Researcher: The target is GldH, a gliding motility lipoprotein from Flavobacterium, and the binder is an 83-residue helical minibinder.

Target sequence: MKKILFVFAMLLLISCNGKTVYSESGDVPENRWQKADIKTYEFEIDQAATQYEIEVLMSYVYGSQVRPLPLIAEITYPDGQMRSSEFSLEFKNAGEDLGDCSGDFCDIAQKIPTQETLVPGKYKLRLMHNSNEPFVANVLNLGIRVSQLND

Starting binder: GRAFERDENGLTFLERVAEPDFREELRAKLFRIFLESLYLWAQENPGLSVEELFAKAARAYPYQVRKYGEAFVRRKIREFKAQ

What is the site like?

Modeller: It spans a set of strands and their adjoining loops. The target offers hydrophobic side chains at Leu57, Phe105, Phe135 and Leu140, among charged ones such as Glu30, Arg32, Asp104 and Glu133. All structures and outcomes here are computed predictions, and real binding may differ.

Researcher: What do Phe13Ala in the binder's helix 1 and Arg59Lys in helix 3 do?

Modeller: They are predicted to destabilize the complex severely. Phe13 rests against target Ser59, Phe105 and Leu140, which alanine cannot reach, and neighbouring Leu14 loses contacts too. Lys59 still touches target Glu133, but without the salt bridge. Removing a large hydrophobic ring is the likelier cause, though the substitutions come together.

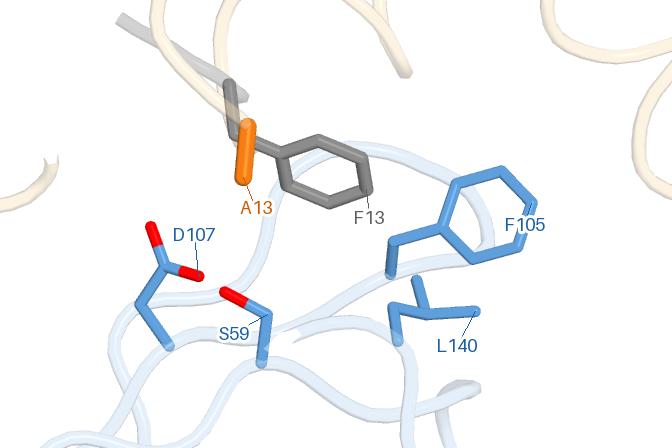
Phe13Ala near target Ser59, Phe105, Asp107 and Leu140, with the old side chain gray, the new orange and target residues blue. Only one of the repeated predictions is pictured each time, with dashes for its possible hydrogen bonds; the description keeps to bonds found in a majority of the models.

Researcher: What about Gly1Ile at the N-terminus with Arg59Glu?

Modeller: Predicted binding is about the same, so the starting binder remains the working design. Ile1 finds no lasting partner. Glu59 puts a negative charge beside target Glu133 but pairs with target Arg67, which may compensate. The original salt bridge looks dispensable.

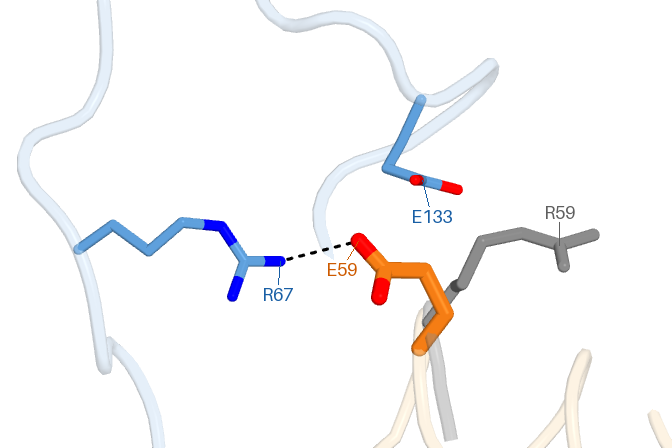
Arg59Glu with target Arg67 and Glu133.

Researcher: And Tyr63Arg, in helix 4?

Modeller: The modelled interaction hardly changes. Arginine keeps tyrosine's contacts with target Val61, Gly63 and Ser64, adding a hydrogen bond to the target's Tyr62 backbone and a salt bridge to its Asp104. Binder Ala60 loses target Phe135, however. The extra polar bonds bring no net gain, and Tyr63 stays.

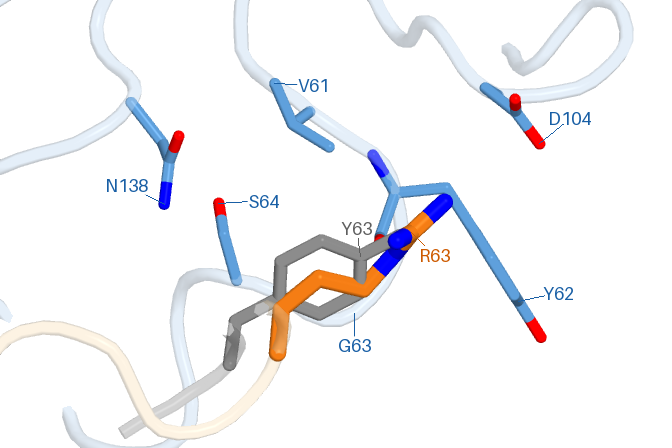
Tyr63Arg with target Val61, Tyr62, Gly63, Ser64, Asp104 and Asn138.

Researcher: How does Ile33Met in helix 2 fare?

Modeller: This mutant is predicted to bind more tightly and becomes the working design. Isoleucine lies against target Glu30 and Asn31. Methionine keeps Glu30 and reaches the target's Arg32, with both packing and a backbone hydrogen bond. Its flexible, unbranched chain probably fits this loop edge better. Elsewhere, binder Arg16 gains a salt bridge to target Asp27 and Glu5 meets target Ser23, while helix 3 loses some packing.

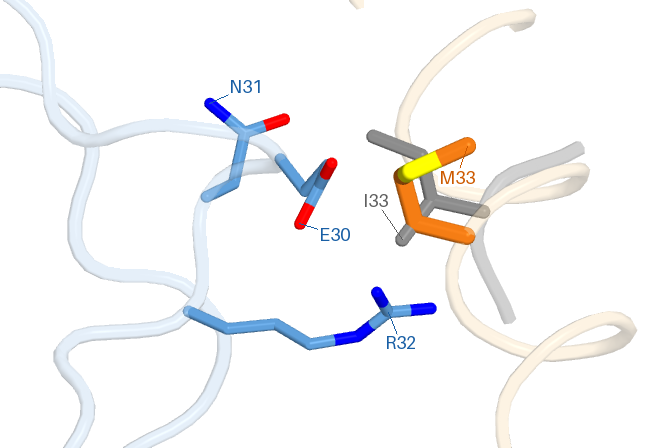
Ile33Met with target Glu30, Asn31 and Arg32.

Researcher: Suppose we combine Phe4Gln, in the N-terminal loop, with Tyr63Phe?

Modeller: Predicted binding holds level, and neither is kept. Phe4 sits on target Leu57, Met58 and Asp107, whereas glutamine only grazes target Ser23, so that ring seems expendable. Phe63 retains target Val61 and Ser64, suggesting that the tyrosine hydroxyl adds little.

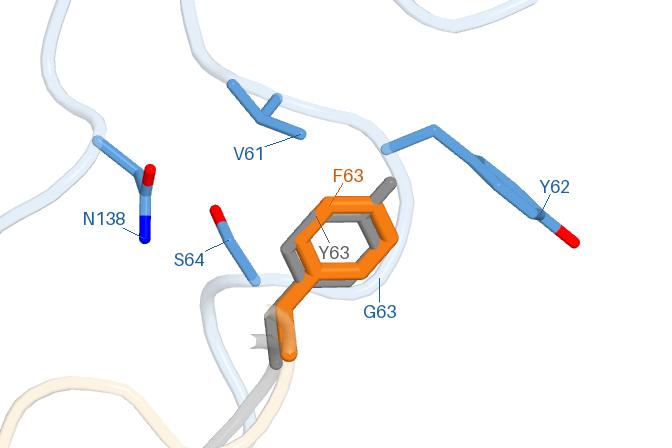
Tyr63Phe with target Val61, Tyr62, Gly63, Ser64 and Asn138.

Researcher: What happens with Ala3Ile in that loop, Arg27Gln in helix 2 and Tyr63Asn?

Modeller: The mutant is an equally good predicted binder, so the working design stands. Ile3 reaches target residues 107 to 109 and Arg145, which alanine only brushes. Gln27 trades a salt bridge to target Asp104 for a hydrogen bond and touches target Phe105. Asn63 leaves target Val61 and hydrogen-bonds to target Asn138. The contacts do not explain why these additions yield nothing overall.

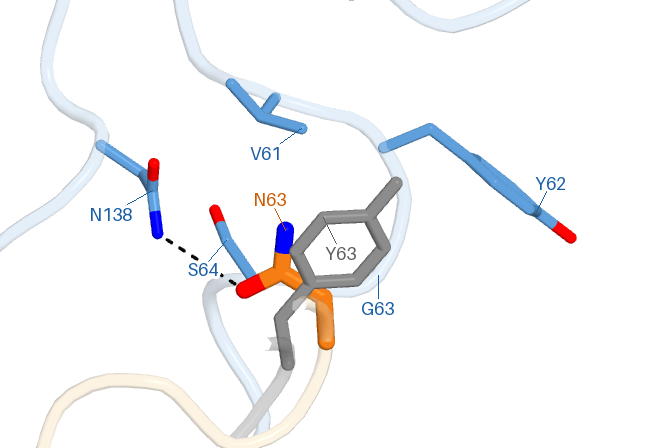
Tyr63Asn with target Val61, Tyr62, Gly63, Ser64 and Asn138.

Researcher: And Leu26Ile with Glu36Tyr, both in helix 2?

Modeller: The modelled interaction gets weaker. Isoleucine preserves leucine's contacts with target Phe105 and Leu140, but tyrosine gives up Glu36's salt bridge to target Arg32 and gains nothing. Binder Met33 and Tyr61 lose Arg32 as well. The acid may hold that arginine in place for its other partners, although an effect of Ile26 cannot be excluded.

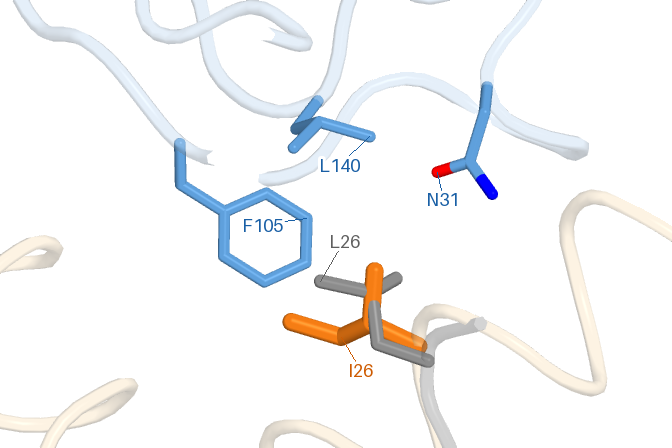
Leu26Ile with target Asn31, Phe105 and Leu140.

Researcher: What comes of Phe4Glu and Glu5Val in the N-terminal loop, plus Lys29Tyr in helix 2?

Modeller: Predicted stability is essentially unchanged, and none is carried forward. Glu4 abandons the ring's contacts, while position 5 moves from target Ser23 to target Leu57, where valine may replace some lost hydrophobic packing. Tyr29 lies against target Glu30 and Asn31, which lysine only skims.

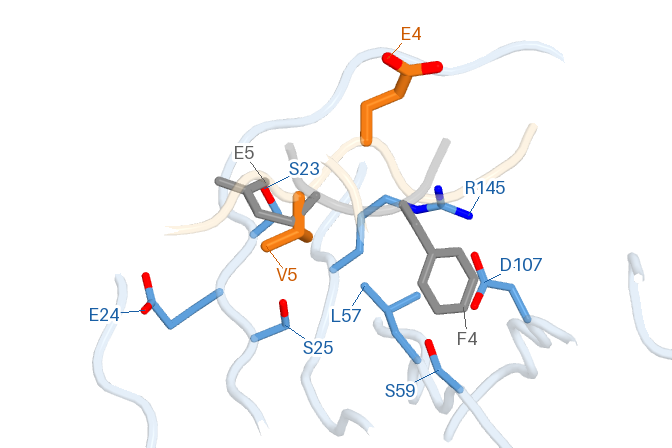
Phe4Glu and Glu5Val with target Ser23, Glu24, Ser25, Leu57, Ser59, Asp107 and Arg145.

Researcher: What does Lys29Gln do alone?

Modeller: It leaves predicted binding much as it is, so Lys29 stays. Both side chains make only glancing contact with target Glu30 and Asn31. The positive charge apparently contributes little, despite the acid nearby.

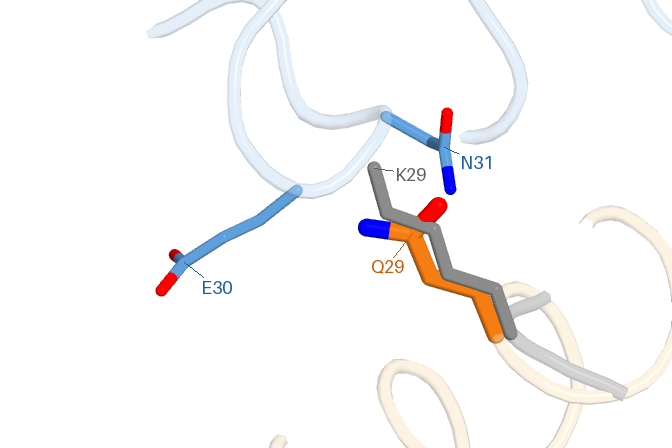
Lys29Gln with target Glu30 and Asn31.

Researcher: How about Arg23Gln and Met33Leu, along helix 2?

Modeller: That mutant is a poorer predicted binder. Gln23 keeps arginine's contact with target Phe105 and adds hydrogen bonds to the target backbone at Ser102 and Asp104. Leu33 keeps the backbone bond to target Arg32 but packs against the target's Glu30 and Asn31, as isoleucine does. Binder Phe13 and Leu30 each lose a hydrophobic contact too. This fits a preference for methionine's reach at 33, without isolating it.

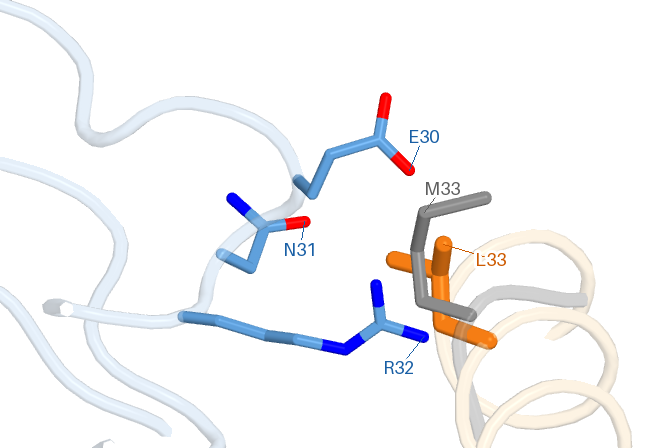
Met33Leu with target Glu30, Asn31 and Arg32.

Researcher: What if Phe4Glu is joined by Phe13Trp and Lys29Phe?

Modeller: Predicted binding is weaker. The binder shifts on the target, and Trp13 hydrogen-bonds to target Ser59 and touches target Leu140 and Asn141, but misses target Phe105. Glu4 has no stable partner, while Phe29 meets target Glu30 and Asn31. Since Glu4 and an aromatic at 29 are tolerated in another mutant, I suspect tryptophan is too bulky here.

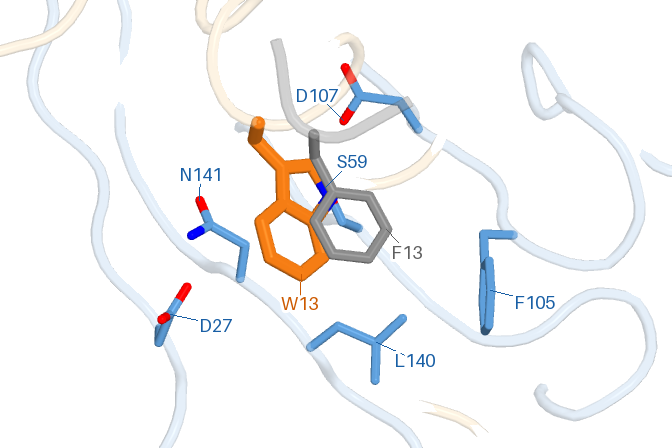
Phe13Trp with target Asp27, Ser59, Phe105, Asp107, Leu140 and Asn141.

Researcher: And Glu36Trp with Pro62Ala, at the start of helix 4?

Modeller: The pair is predicted to destabilize the complex. Tryptophan forfeits the salt bridge to target Arg32, and binder Met33 and Tyr61 again lose that arginine. Alanine also gives up proline's contact with target Val66. Both mutants with an aromatic at 36 show the same losses around Arg32, which argues for keeping the acid.

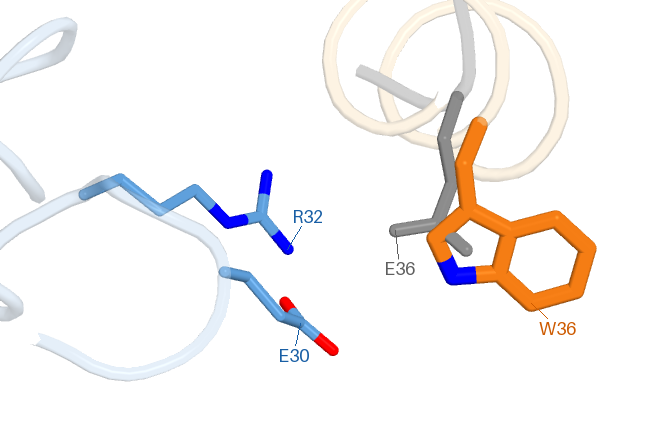
Glu36Trp with target Glu30 and Arg32.

Researcher: What about Leu14Ile in helix 1 with Tyr61His, in the loop before helix 4?

Modeller: Predicted binding is far weaker, and the binder cannot be placed reliably, so its new contacts are unknown. In the working design, Leu14 nestles against target Asp100, Phe105, Cys106 and Asp107, while Tyr61 covers target Phe135 and Ala137 and hydrogen-bonds to target Arg32. Isoleucine branches closer to the backbone, and histidine is smaller and more polar than tyrosine. Either could spoil the fit.

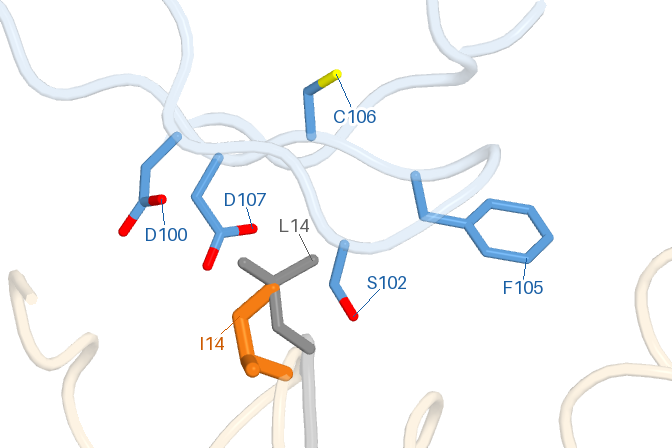
Leu14Ile with target Asp100, Ser102, Phe105, Cys106 and Asp107.

Researcher: How does the binder take Arg27Tyr with Ala60Met, in helix 3?

Modeller: The modelled interaction gets stronger, and both enter the working design. Tyr27 replaces the salt bridge to target Asp104 with a hydrogen bond and lays its ring against that residue and target Phe105. Met60 packs against target Glu133 and Phe135, where alanine offers little. Binder Phe13 and Trp41 lose their contacts with those respective phenylalanines. Better coverage of both target rings plausibly helps, but the credit cannot be divided.

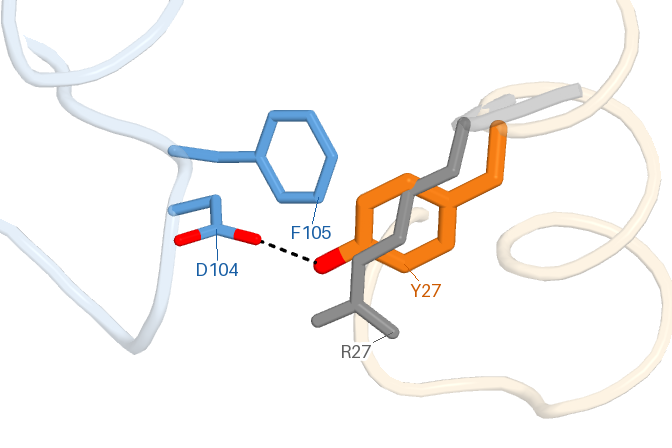
Arg27Tyr with target Asp104 and Phe105.

Researcher: What do Phe4Leu and Glu5Pro do, together with Gln64Asp in helix 4?

Modeller: They are predicted to stabilize the complex, and all three are carried forward. Leu4 makes less contact than phenylalanine, but Pro5 settles onto target Ser23, Glu24, Ser25 and Leu57, where glutamate only grazes Ser23. Binder Arg2 now forms salt bridges with target Glu53 and Glu55. Asp64 keeps glutamine's hydrogen bond to target Asn138. Proline may stiffen the loop and position Arg2, though no mutant tests it alone.

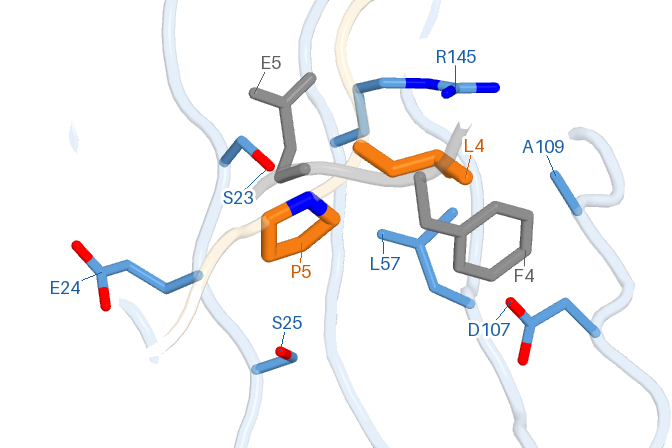
Phe4Leu and Glu5Pro with target Ser23, Glu24, Ser25, Leu57, Asp107, Ala109 and Arg145.

Researcher: And Arg2Gln, Pro5Asp and Arg23Asp together?

Modeller: This mutant is predicted to bind more weakly and is dropped. None of the new side chains holds on to the target. The salt bridges from Arg2, the strand packing of Pro5 and the contact of Arg23 with target Phe105 all disappear. Making the binder more negative probably suits this acid-rich surface poorly.

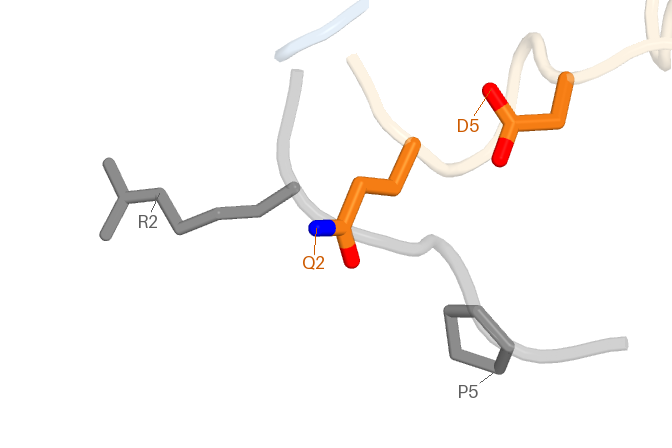
Arg2Gln and Pro5Asp, with the old binder laid onto the new pose and no target residue near enough to draw.

Researcher: Which design comes out best overall?

Modeller: The one carrying Phe4Leu, Glu5Pro, Arg27Tyr, Ile33Met, Ala60Met and Gln64Asp. It is a much better predicted binder than the start, with a confidently modelled interface.

Final binder: GRALPRDENGLTFLERVAEPDFREELYAKLFRMFLESLYLWAQENPGLSVEELFAKAARMYPYDVRKYGEAFVRRKIREFKAQ

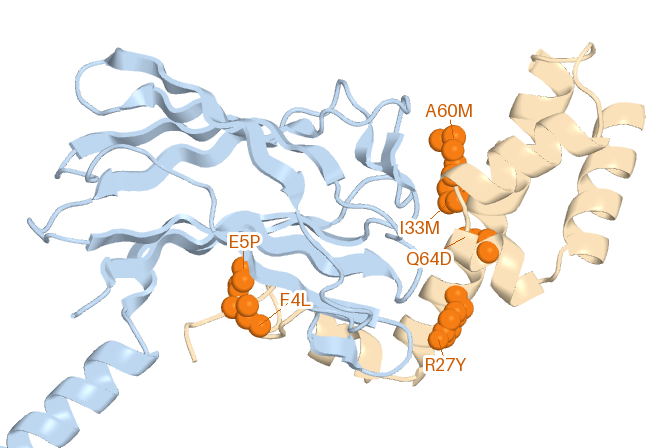
The whole final complex, with the target pale blue, the binder pale orange and side chains differing from the start as orange spheres.

Researcher: So what does this target want from a binder?

Modeller: The predictions favor a hydrophobic centre around target Phe105 and Leu140, supplied by binder Phe13, Leu14, Val17, Leu26 and Leu30, with Tyr27 bridging to target Asp104. Target Arg32 is best served by methionine at 33, the only gain shown by a lone substitution, and an acid at 36. Binder Met60 and Tyr61 cover target Phe135, while Pro5 lies on the strands and Arg2 pairs with target Glu53 and Glu55. Binder positions 4, 29 and 63 accept varied side chains.

On evidence from combined substitutions, the predictions disfavor shrinking or enlarging Phe13, putting aromatics at 36, pairing isoleucine at 14 with histidine at 61, and stripping away Arg2, Pro5 and Arg23 together.